# Mutating a minibinder against a bacterial GCN5 N-acetyltransferase

Target, a bacterial GCN5 N-acetyltransferase: MILETNRLLLRPWSETDTADLFSQASHHEVGPAAGWPVHQSVEESREIIKTVLSQPETYALVLKETGQVIGSIGLMLGKQGGLDLPDSEAELGYWLGQGFWGQGLVPEACQAILNYGFNQLDLEKIWCRSFAGNTKSLRVQEKLGFVYQYLLEDVHFPLIDEIRSERVSLLTREEWQSRKEKL

Starting minibinder, 64 residues: EKLSERLRRMARRHARAFFEFYDEIEDAEENGDGISEEELEALFFAYFFFRFLMSAIQRIEREE

Co-folded model of the target and the binder:
């Protein structure tokens, strides 16, 4: 599926996007030096496109003005996400590469994919998780209409043996329709 | 080497980036320094990319 906003095209990832992905995942001016770059070769980025970003309803964010891929957004349908959801529900996820932050591009992309999820995929609920302890992360989701539901405590991340809490927020089809009618 | 094992190595690097940066941000906020919009978006980059990776690994492992 291809979705469009004022500044963005949302389309399936292609292996021709490898250079843009590698640029975003190999260097950052913000973040711990020990944790960056997370992609150590162009071949790693190509494999991620083929195996991870090729999943259903996972889109590249393309800046229309330049044709550059600047991030990703997706709906992890049903059991694809970590919440073991029914097929009528999904988890929203998104990221932008360095250099594109702070321009309102995430909310713009989210508006398009949420509308698509509720209206064309007939999803009843879309969930979004965020990291605990940061009120700004909640504000981004609240502006889109998400309502905080609960804290997932003691989530084990076995890959690095960490235990952290995650906040879970919900947007229902009914709430989405109601917000659109008030605009 | 299985695809899931290669992806888990990459996911480990993503997770370390997220949790190390998250801890730095928490320390800064406890000291009253706040978080910039750029720092918040960097956290989203690390967090959700890791989430996409884990979603794919779990699917691949169920199919393997």
């Amino acid at each position: 599926m291809i979705l469009e906003t004022n500044r963005l095209l949302l389309r399936p990832w292609s292996e021709t996007d490898t250079a843009d992905l590698f640029s975003q995942a190999s260097h950052h001016e913000v973040g711990p030096a020990a944790g960056w770059p997370v992609h150590q070769s162009v071949e790693e980025s190509r494999e991620i496109i083929k195996t991870v970003l090729s999943q259903p309803e996972t889109y590249a964010l393309v800046l229309k003005e330049t044709g550059q891929v600047i991030g990703s957004i997706g709906l992890m349908l049903g059991k694809q996400g970590g919440l073991d959801l029914p097929d009528s529900e999904a988890e929203l996820g998104y990221w932008l590469g360095q250099g594109f932050w702070g321009q309102g591009l995430v909310p713009e992309a989210c508006q398009a994919i949420l509308n698509y999820g509720f209206n064309q995929l007939d999803l009843e609920k879309i969930w979004c998780r965020s990291f605990a302890g940061n009120t700004k992360s909640l504000r981004v989701q609240e502006k889109l209409g998400f309502v905080y539901q609960y804290l997932l405590e003691d989530v084990h991340f076995p890959l690095i043996d960490e235990i952290r809490s995650e906040r879970v927020s919900l947007l229902t089809r009914e709430e989405w329709q109601s917000r659109k009618e008030k605009l | 080497e299985k695809l899931s094992e290669r992806l888990r190595r990459m996911a480990r690097r993503h997770a370390r980036a997220f949790f190390e940066f998250y801890d730095e941000i928490e320390d800064a906020e406890e000291n009253g320094d706040g978080i910039s919009e750029e720092e918040l978006e960097a956290l989203f980059f690390a967090y959700f990319f890791f989430r996409f990776l884990m979603s794919a690994i779990q699917r691949i492992e169920r199919e393997e």

The site combined hydrophobic patches, around target Tyr94 and Trp95 and around target Phe131, Phe157 and Ile160, with charged residues such as target Glu47, Glu91 and Arg164. The binder met it with two helices. All structures and outcomes here were predicted by a model, and none was measured. Each variant was compared with the template, the best design up to that point.

## 1. F21V + F48L + R59S + I60S

Predicted binding was reduced. Binder Val21 kept target Pro32 but lost Val30 and Gly31, while binder Leu48 traded target Tyr94 for nearby strand residues. Binder Ser59 lacked the arginine's hydrogen bonds to target Thr51 and Gln55, and position 60 made no steady contact either way. The pose shifted, and no single mutation could be blamed.

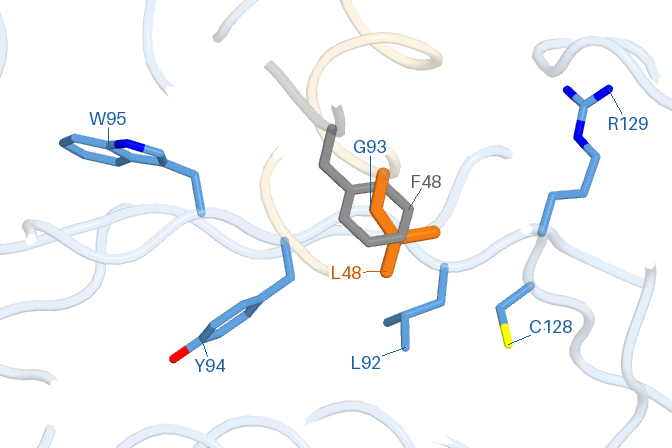
F48L is shown near target Gly93, Tyr94 and Cys128, with the old side chain gray, the new one orange and target residues blue. In every panel, a dashed line is a polar contact in that particular model; the description keeps to bonds found in a majority of the models.

## 2. L40K + F45I + L53F + M54F

The modelled interaction got weaker. On helix 2, binder Lys40 lost target Phe131 and Ser137, and binder Ile45 exchanged target Gln24, His28, Trp36 and Gly97 for Tyr94 and Trp101. Binder Phe53 added target Val52, but binder Phe54 lost the methionine's contact with target Leu159. The lost packing may have outweighed the new.

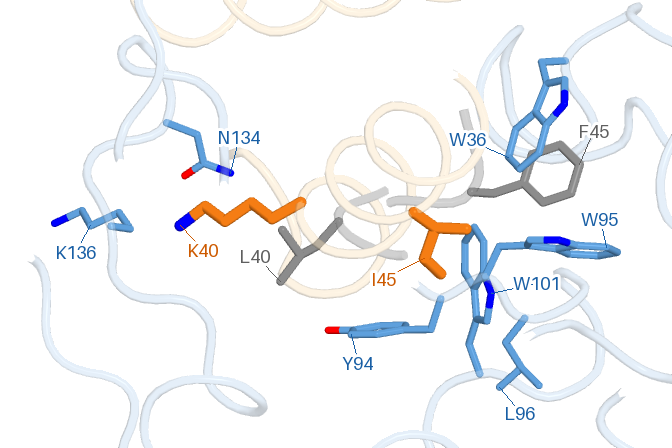
F45I and L40K are shown with target Trp36, Trp95, Trp101 and Lys136.

## 3. R16Y

Predicted binding was essentially unchanged, and the template was kept. On helix 1, binder Arg16 had only grazed target Ile160. Tyrosine rested against it more fully, without evident benefit.

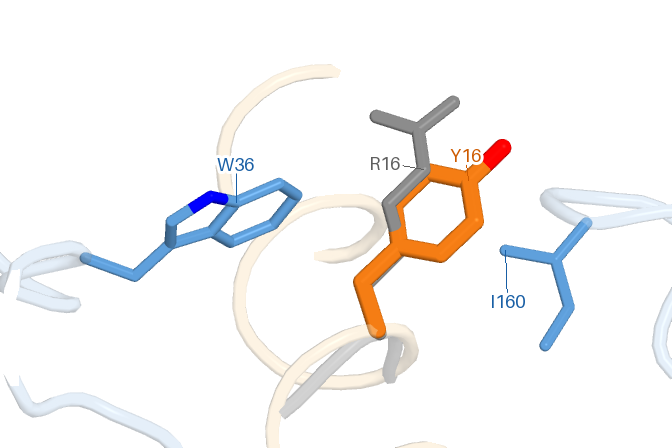
R16Y is shown beside target Trp36 and Ile160.

## 4. A42I

This mutation gave a predicted loss. Binder Ala42 on helix 2 had touched target Val30 and Trp101, whereas isoleucine kept only Trp101. Hydrogen bonds to target Asn134 and Lys136 also disappeared elsewhere, suggesting that the branched side chain disturbed how the binder sat.

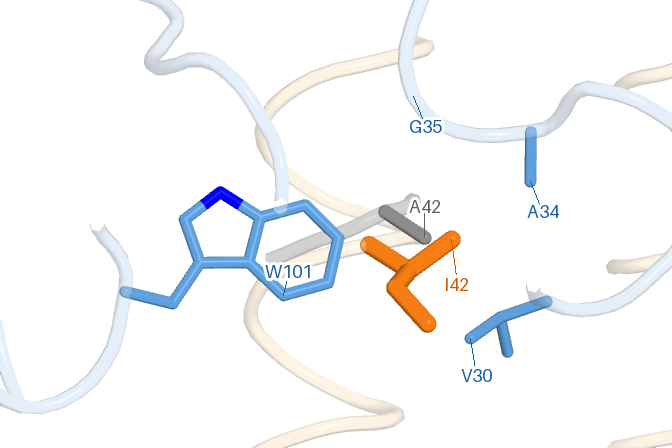
A42I is shown with target Val30 and Trp101.

## 5. F44E

Predicted binding improved, and this variant became the template. Binder Phe44 on helix 2 had lain against target Tyr94, Phe131 and Ser137. Glutamate kept the Tyr94 contact and added a hydrogen bond to it. A carboxylate can accept a bond from a tyrosine hydroxyl, which may explain why it suited this partly polar spot.

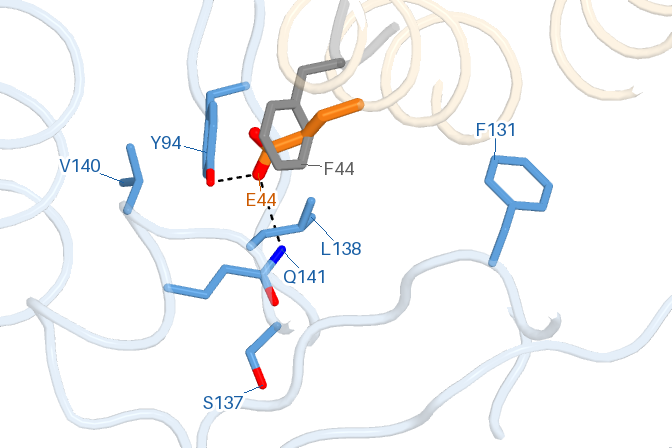
F44E is shown among target Tyr94, Phe131 and Ser137.

## 6. A17L + F18L + D23N + F50Y

The modelled interaction got stronger, and all four mutations were carried forward. Binder Ala17 had no steady contact in the template, whereas leucine reached target Ala33 and Val38. Binder Leu18 and Tyr50 retained target Phe131 and Phe157, respectively, and binder Asn23 replaced a salt bridge to target Arg164 with a hydrogen bond. New hydrophobic contact at position 17 was a plausible contributor, but was not isolated.

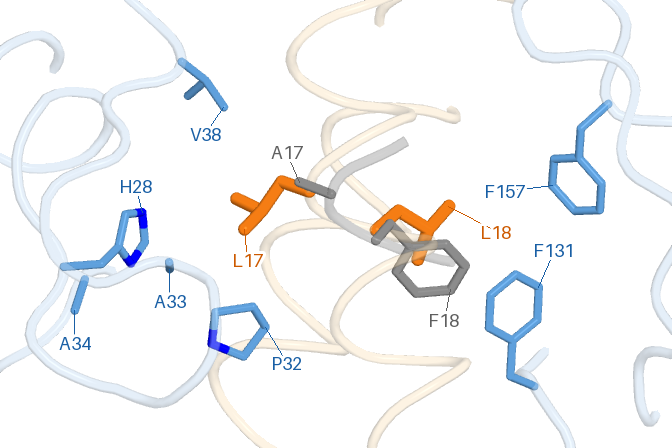
A17L and F18L are shown with target Ala33, Val38 and Phe131.

## 7. R8F

By the model, this variant was less likely to bind. Both side chains at this helix 1 position touched target Leu159, so the local contacts did not explain the loss. Elsewhere, binder His14 lost its hydrogen bond to target His39.

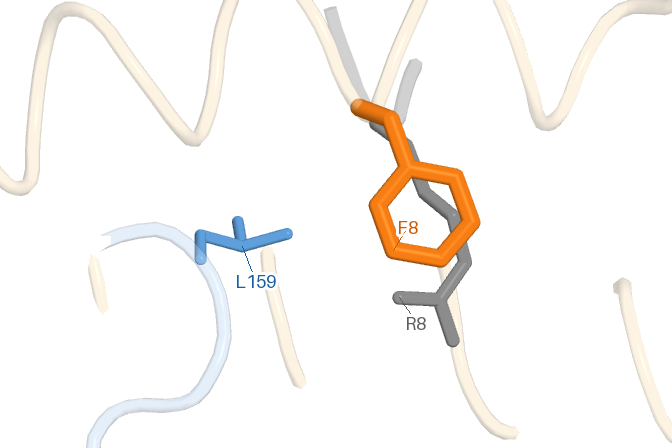
R8F is shown next to target Leu159.

## 8. L17E + E26S + F45I + F52L

The result was a predicted loss. Binder Glu17 only skimmed the loop around target Val38 where leucine had rested, and binder Ser26 gave up a salt bridge to target Arg164. Binder Ile45 lost target Gln24 and His28, and binder Leu52 left target Thr58, Gly93 and Trp95, although both found other partners. The pose also moved, and the individual effects could not be separated.

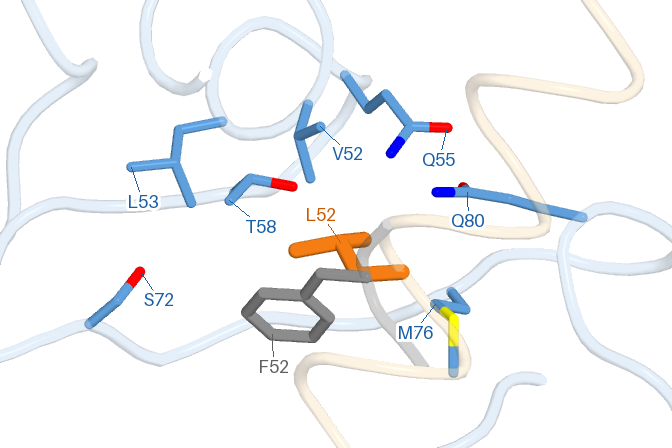
F52L is shown with target Val52, Gln55, Thr58 and Met76.

## 9. E41Y

The modelled interaction held about level, so the template stayed. Binder Glu41 on helix 2 already touched target Trp101. Tyrosine extended that contact to target Gly102, apparently adding little.

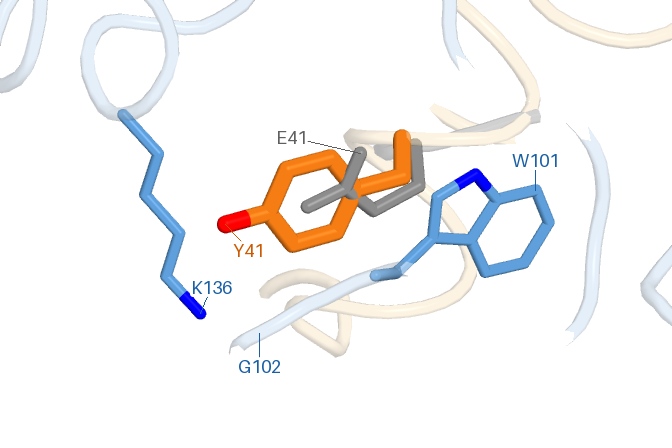
E41Y is shown beside target Trp101 and Gly102.

## 10. L7G + E37D + L43V + R51I

Predicted binding fell. Binder Gly7 and Val43 lost hydrophobic contacts with target Val52 and Phe131, respectively. Binder Ile51 touched target Met76 and removed a like-charge pairing with target Arg129, but forfeited the salt bridge to target Glu91. A new salt bridge from binder Asp37 to target Lys136 apparently did not compensate.

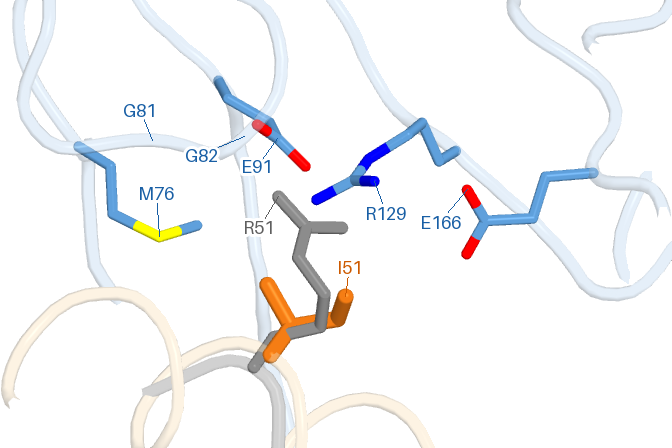
R51I is shown with target Met76, Glu91 and Arg129.

## 11. L7F

The predicted loss was large. Binder Leu7 on helix 1 had sat against target Val52, and phenylalanine additionally reached target Glu47 and Thr51, while binder Leu3 lost target Thr51. The ring may have been too bulky against this target helix, though the contacts did not account for the size of the loss.

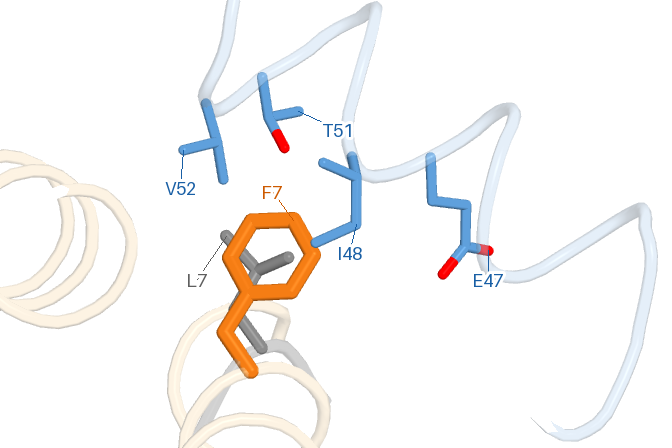
L7F is shown against target Glu47, Thr51 and Val52.

## 12. F19L

Predicted binding stayed about the same, and the mutation was not kept. On helix 1, leucine preserved the phenylalanine's contacts with target Phe157, Ile160, Glu162 and Arg164 and added Phe131. This patch seemed to accept an aliphatic side chain as readily as a phenyl ring.

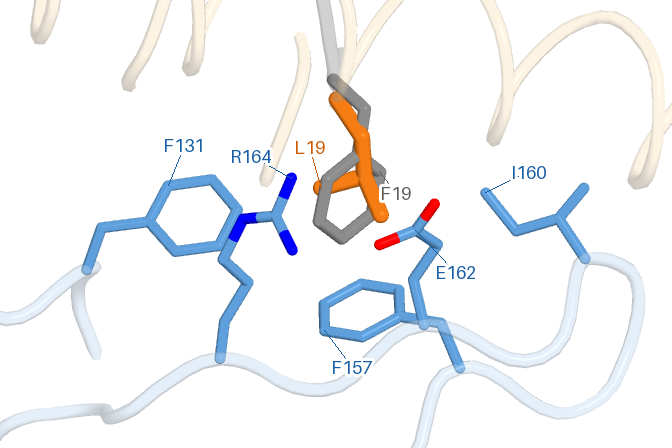
F19L is shown among target Phe131, Phe157, Ile160 and Arg164.

## 13. L43V

There was no clear predicted gain or loss, and the template stood. Shortening binder Leu43 on helix 2 removed its contact with target Phe131 and left only a glancing one with target Asn134. This tolerance suggested that L43V alone had not caused the loss in variant 10.

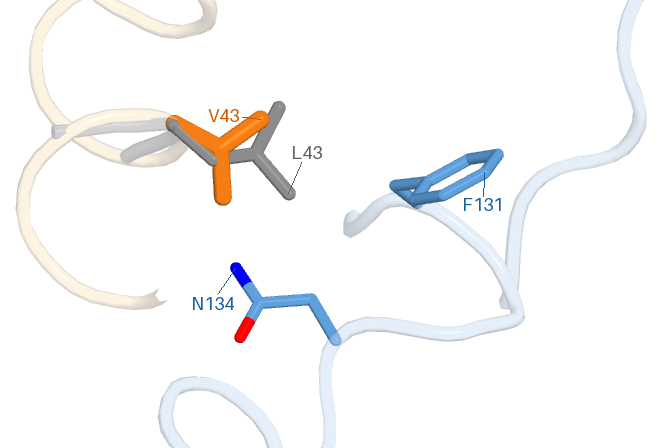
L43V is shown with target Phe131 and Asn134.

## 14. R6M + F19W + E29D + A42S

The modelled interaction weakened. Binder Met6 could not keep the arginine's salt bridge to target Glu47, and position 29 remained marginal. Binder Trp19 added target Phe131, and binder Ser42 hydrogen-bonded to the backbone of target Pro32. However, the pose shifted and binder Leu17 left target Ala33 and Val38, which may have cost more than those additions supplied.

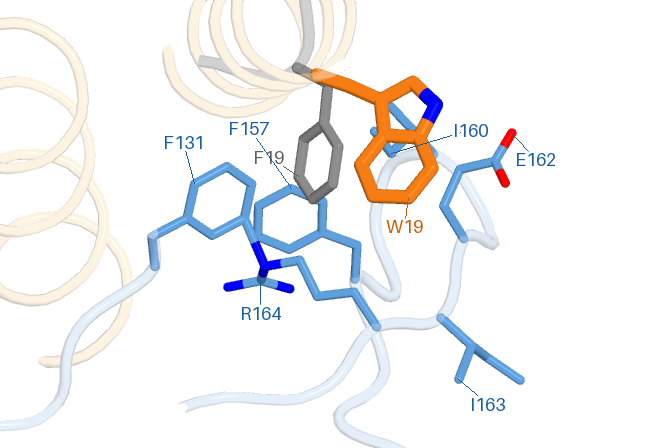
F19W is shown with target Phe131, Phe157, Ile160 and Arg164.

## 15. M10V

This mutation brought a predicted gain and entered the template. On helix 1, valine touched target Glu44 and Ile48, just as methionine had. Elsewhere, binder Arg13 settled against target Val38, and binder Phe49 against target His39. The shorter, less flexible side chain may have let the helices sit better, though its own contacts did not explain the gain.

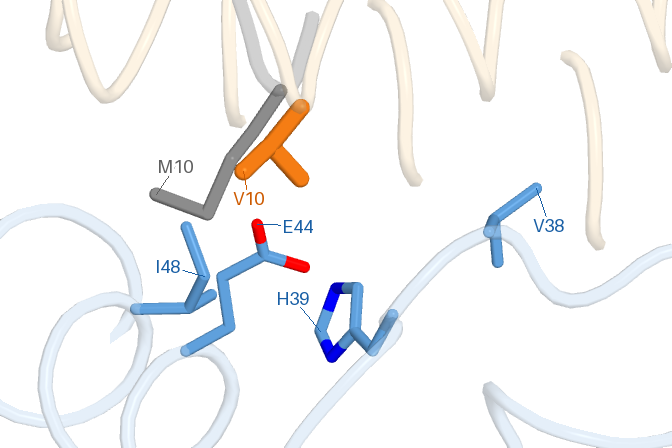
M10V is shown with target Val38, His39, Glu44 and Ile48.

## 16. L40S

By the model, binding was about as likely as before, and the template was retained. Binder Leu40 on helix 2 had only brushed the surface around target Asn134 and Lys136. Serine hydrogen-bonded to the former and touched the latter, but a bond on this polar patch may have offered little over one to water.

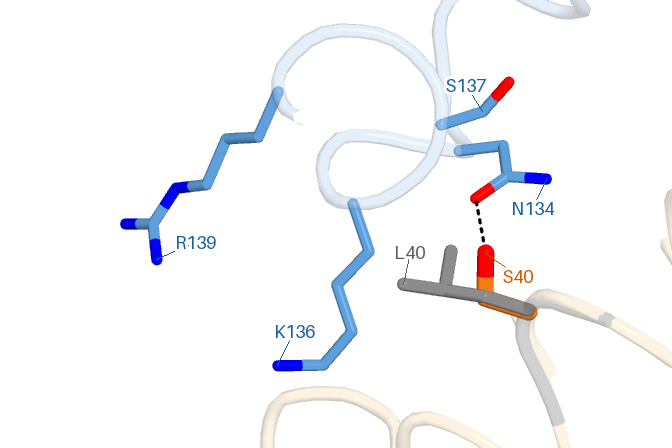
L40S is shown near target Asn134, Lys136, Ser137 and Arg139.

## The best design

Variant 15 was the best overall, with predicted binding greatly improved over the start and a confidently modelled interface. It carried M10V + A17L + F18L + D23N + F44E + F50Y.

Final sequence: EKLSERLRRVARRHARLLFEFYNEIEDAEENGDGISEEELEALEFAYFFYRFLMSAIQRIEREE

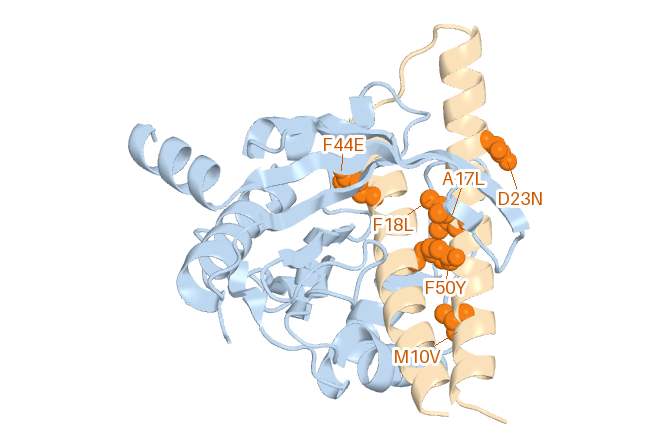
The whole final complex is shown with the target pale blue, the binder pale orange and side chains that differ from the start as orange spheres.

## What the predictions favored

On binder helix 2, the predictions favored Glu44 over phenylalanine beside target Tyr94, and a small Ala42 beside target Trp101. Binder Phe45, Phe48, Phe49 and Phe52 formed an aromatic core around target Gly93 to Trp95, flanked by a salt bridge from binder Arg51 to target Glu91. Aliphatic replacements at binder positions 45, 48, 51 and 52 accompanied predicted losses, though always alongside other mutations.

On binder helix 1, they favored modestly sized hydrophobic residues: Leu7 against target Val52, Val10 against target Ile48 and, less certainly, Leu17 against target Val38. Either phenylalanine or leucine served at binder position 19, facing target Phe157 and Ile160.

Binder positions 16, 40, 41 and 43 each tolerated a single mutation without predicted benefit. The clearest things to avoid were phenylalanine at binder position 8, isoleucine at 42 and, above all, phenylalanine at 7, where touching more of the target came with much weaker predicted binding.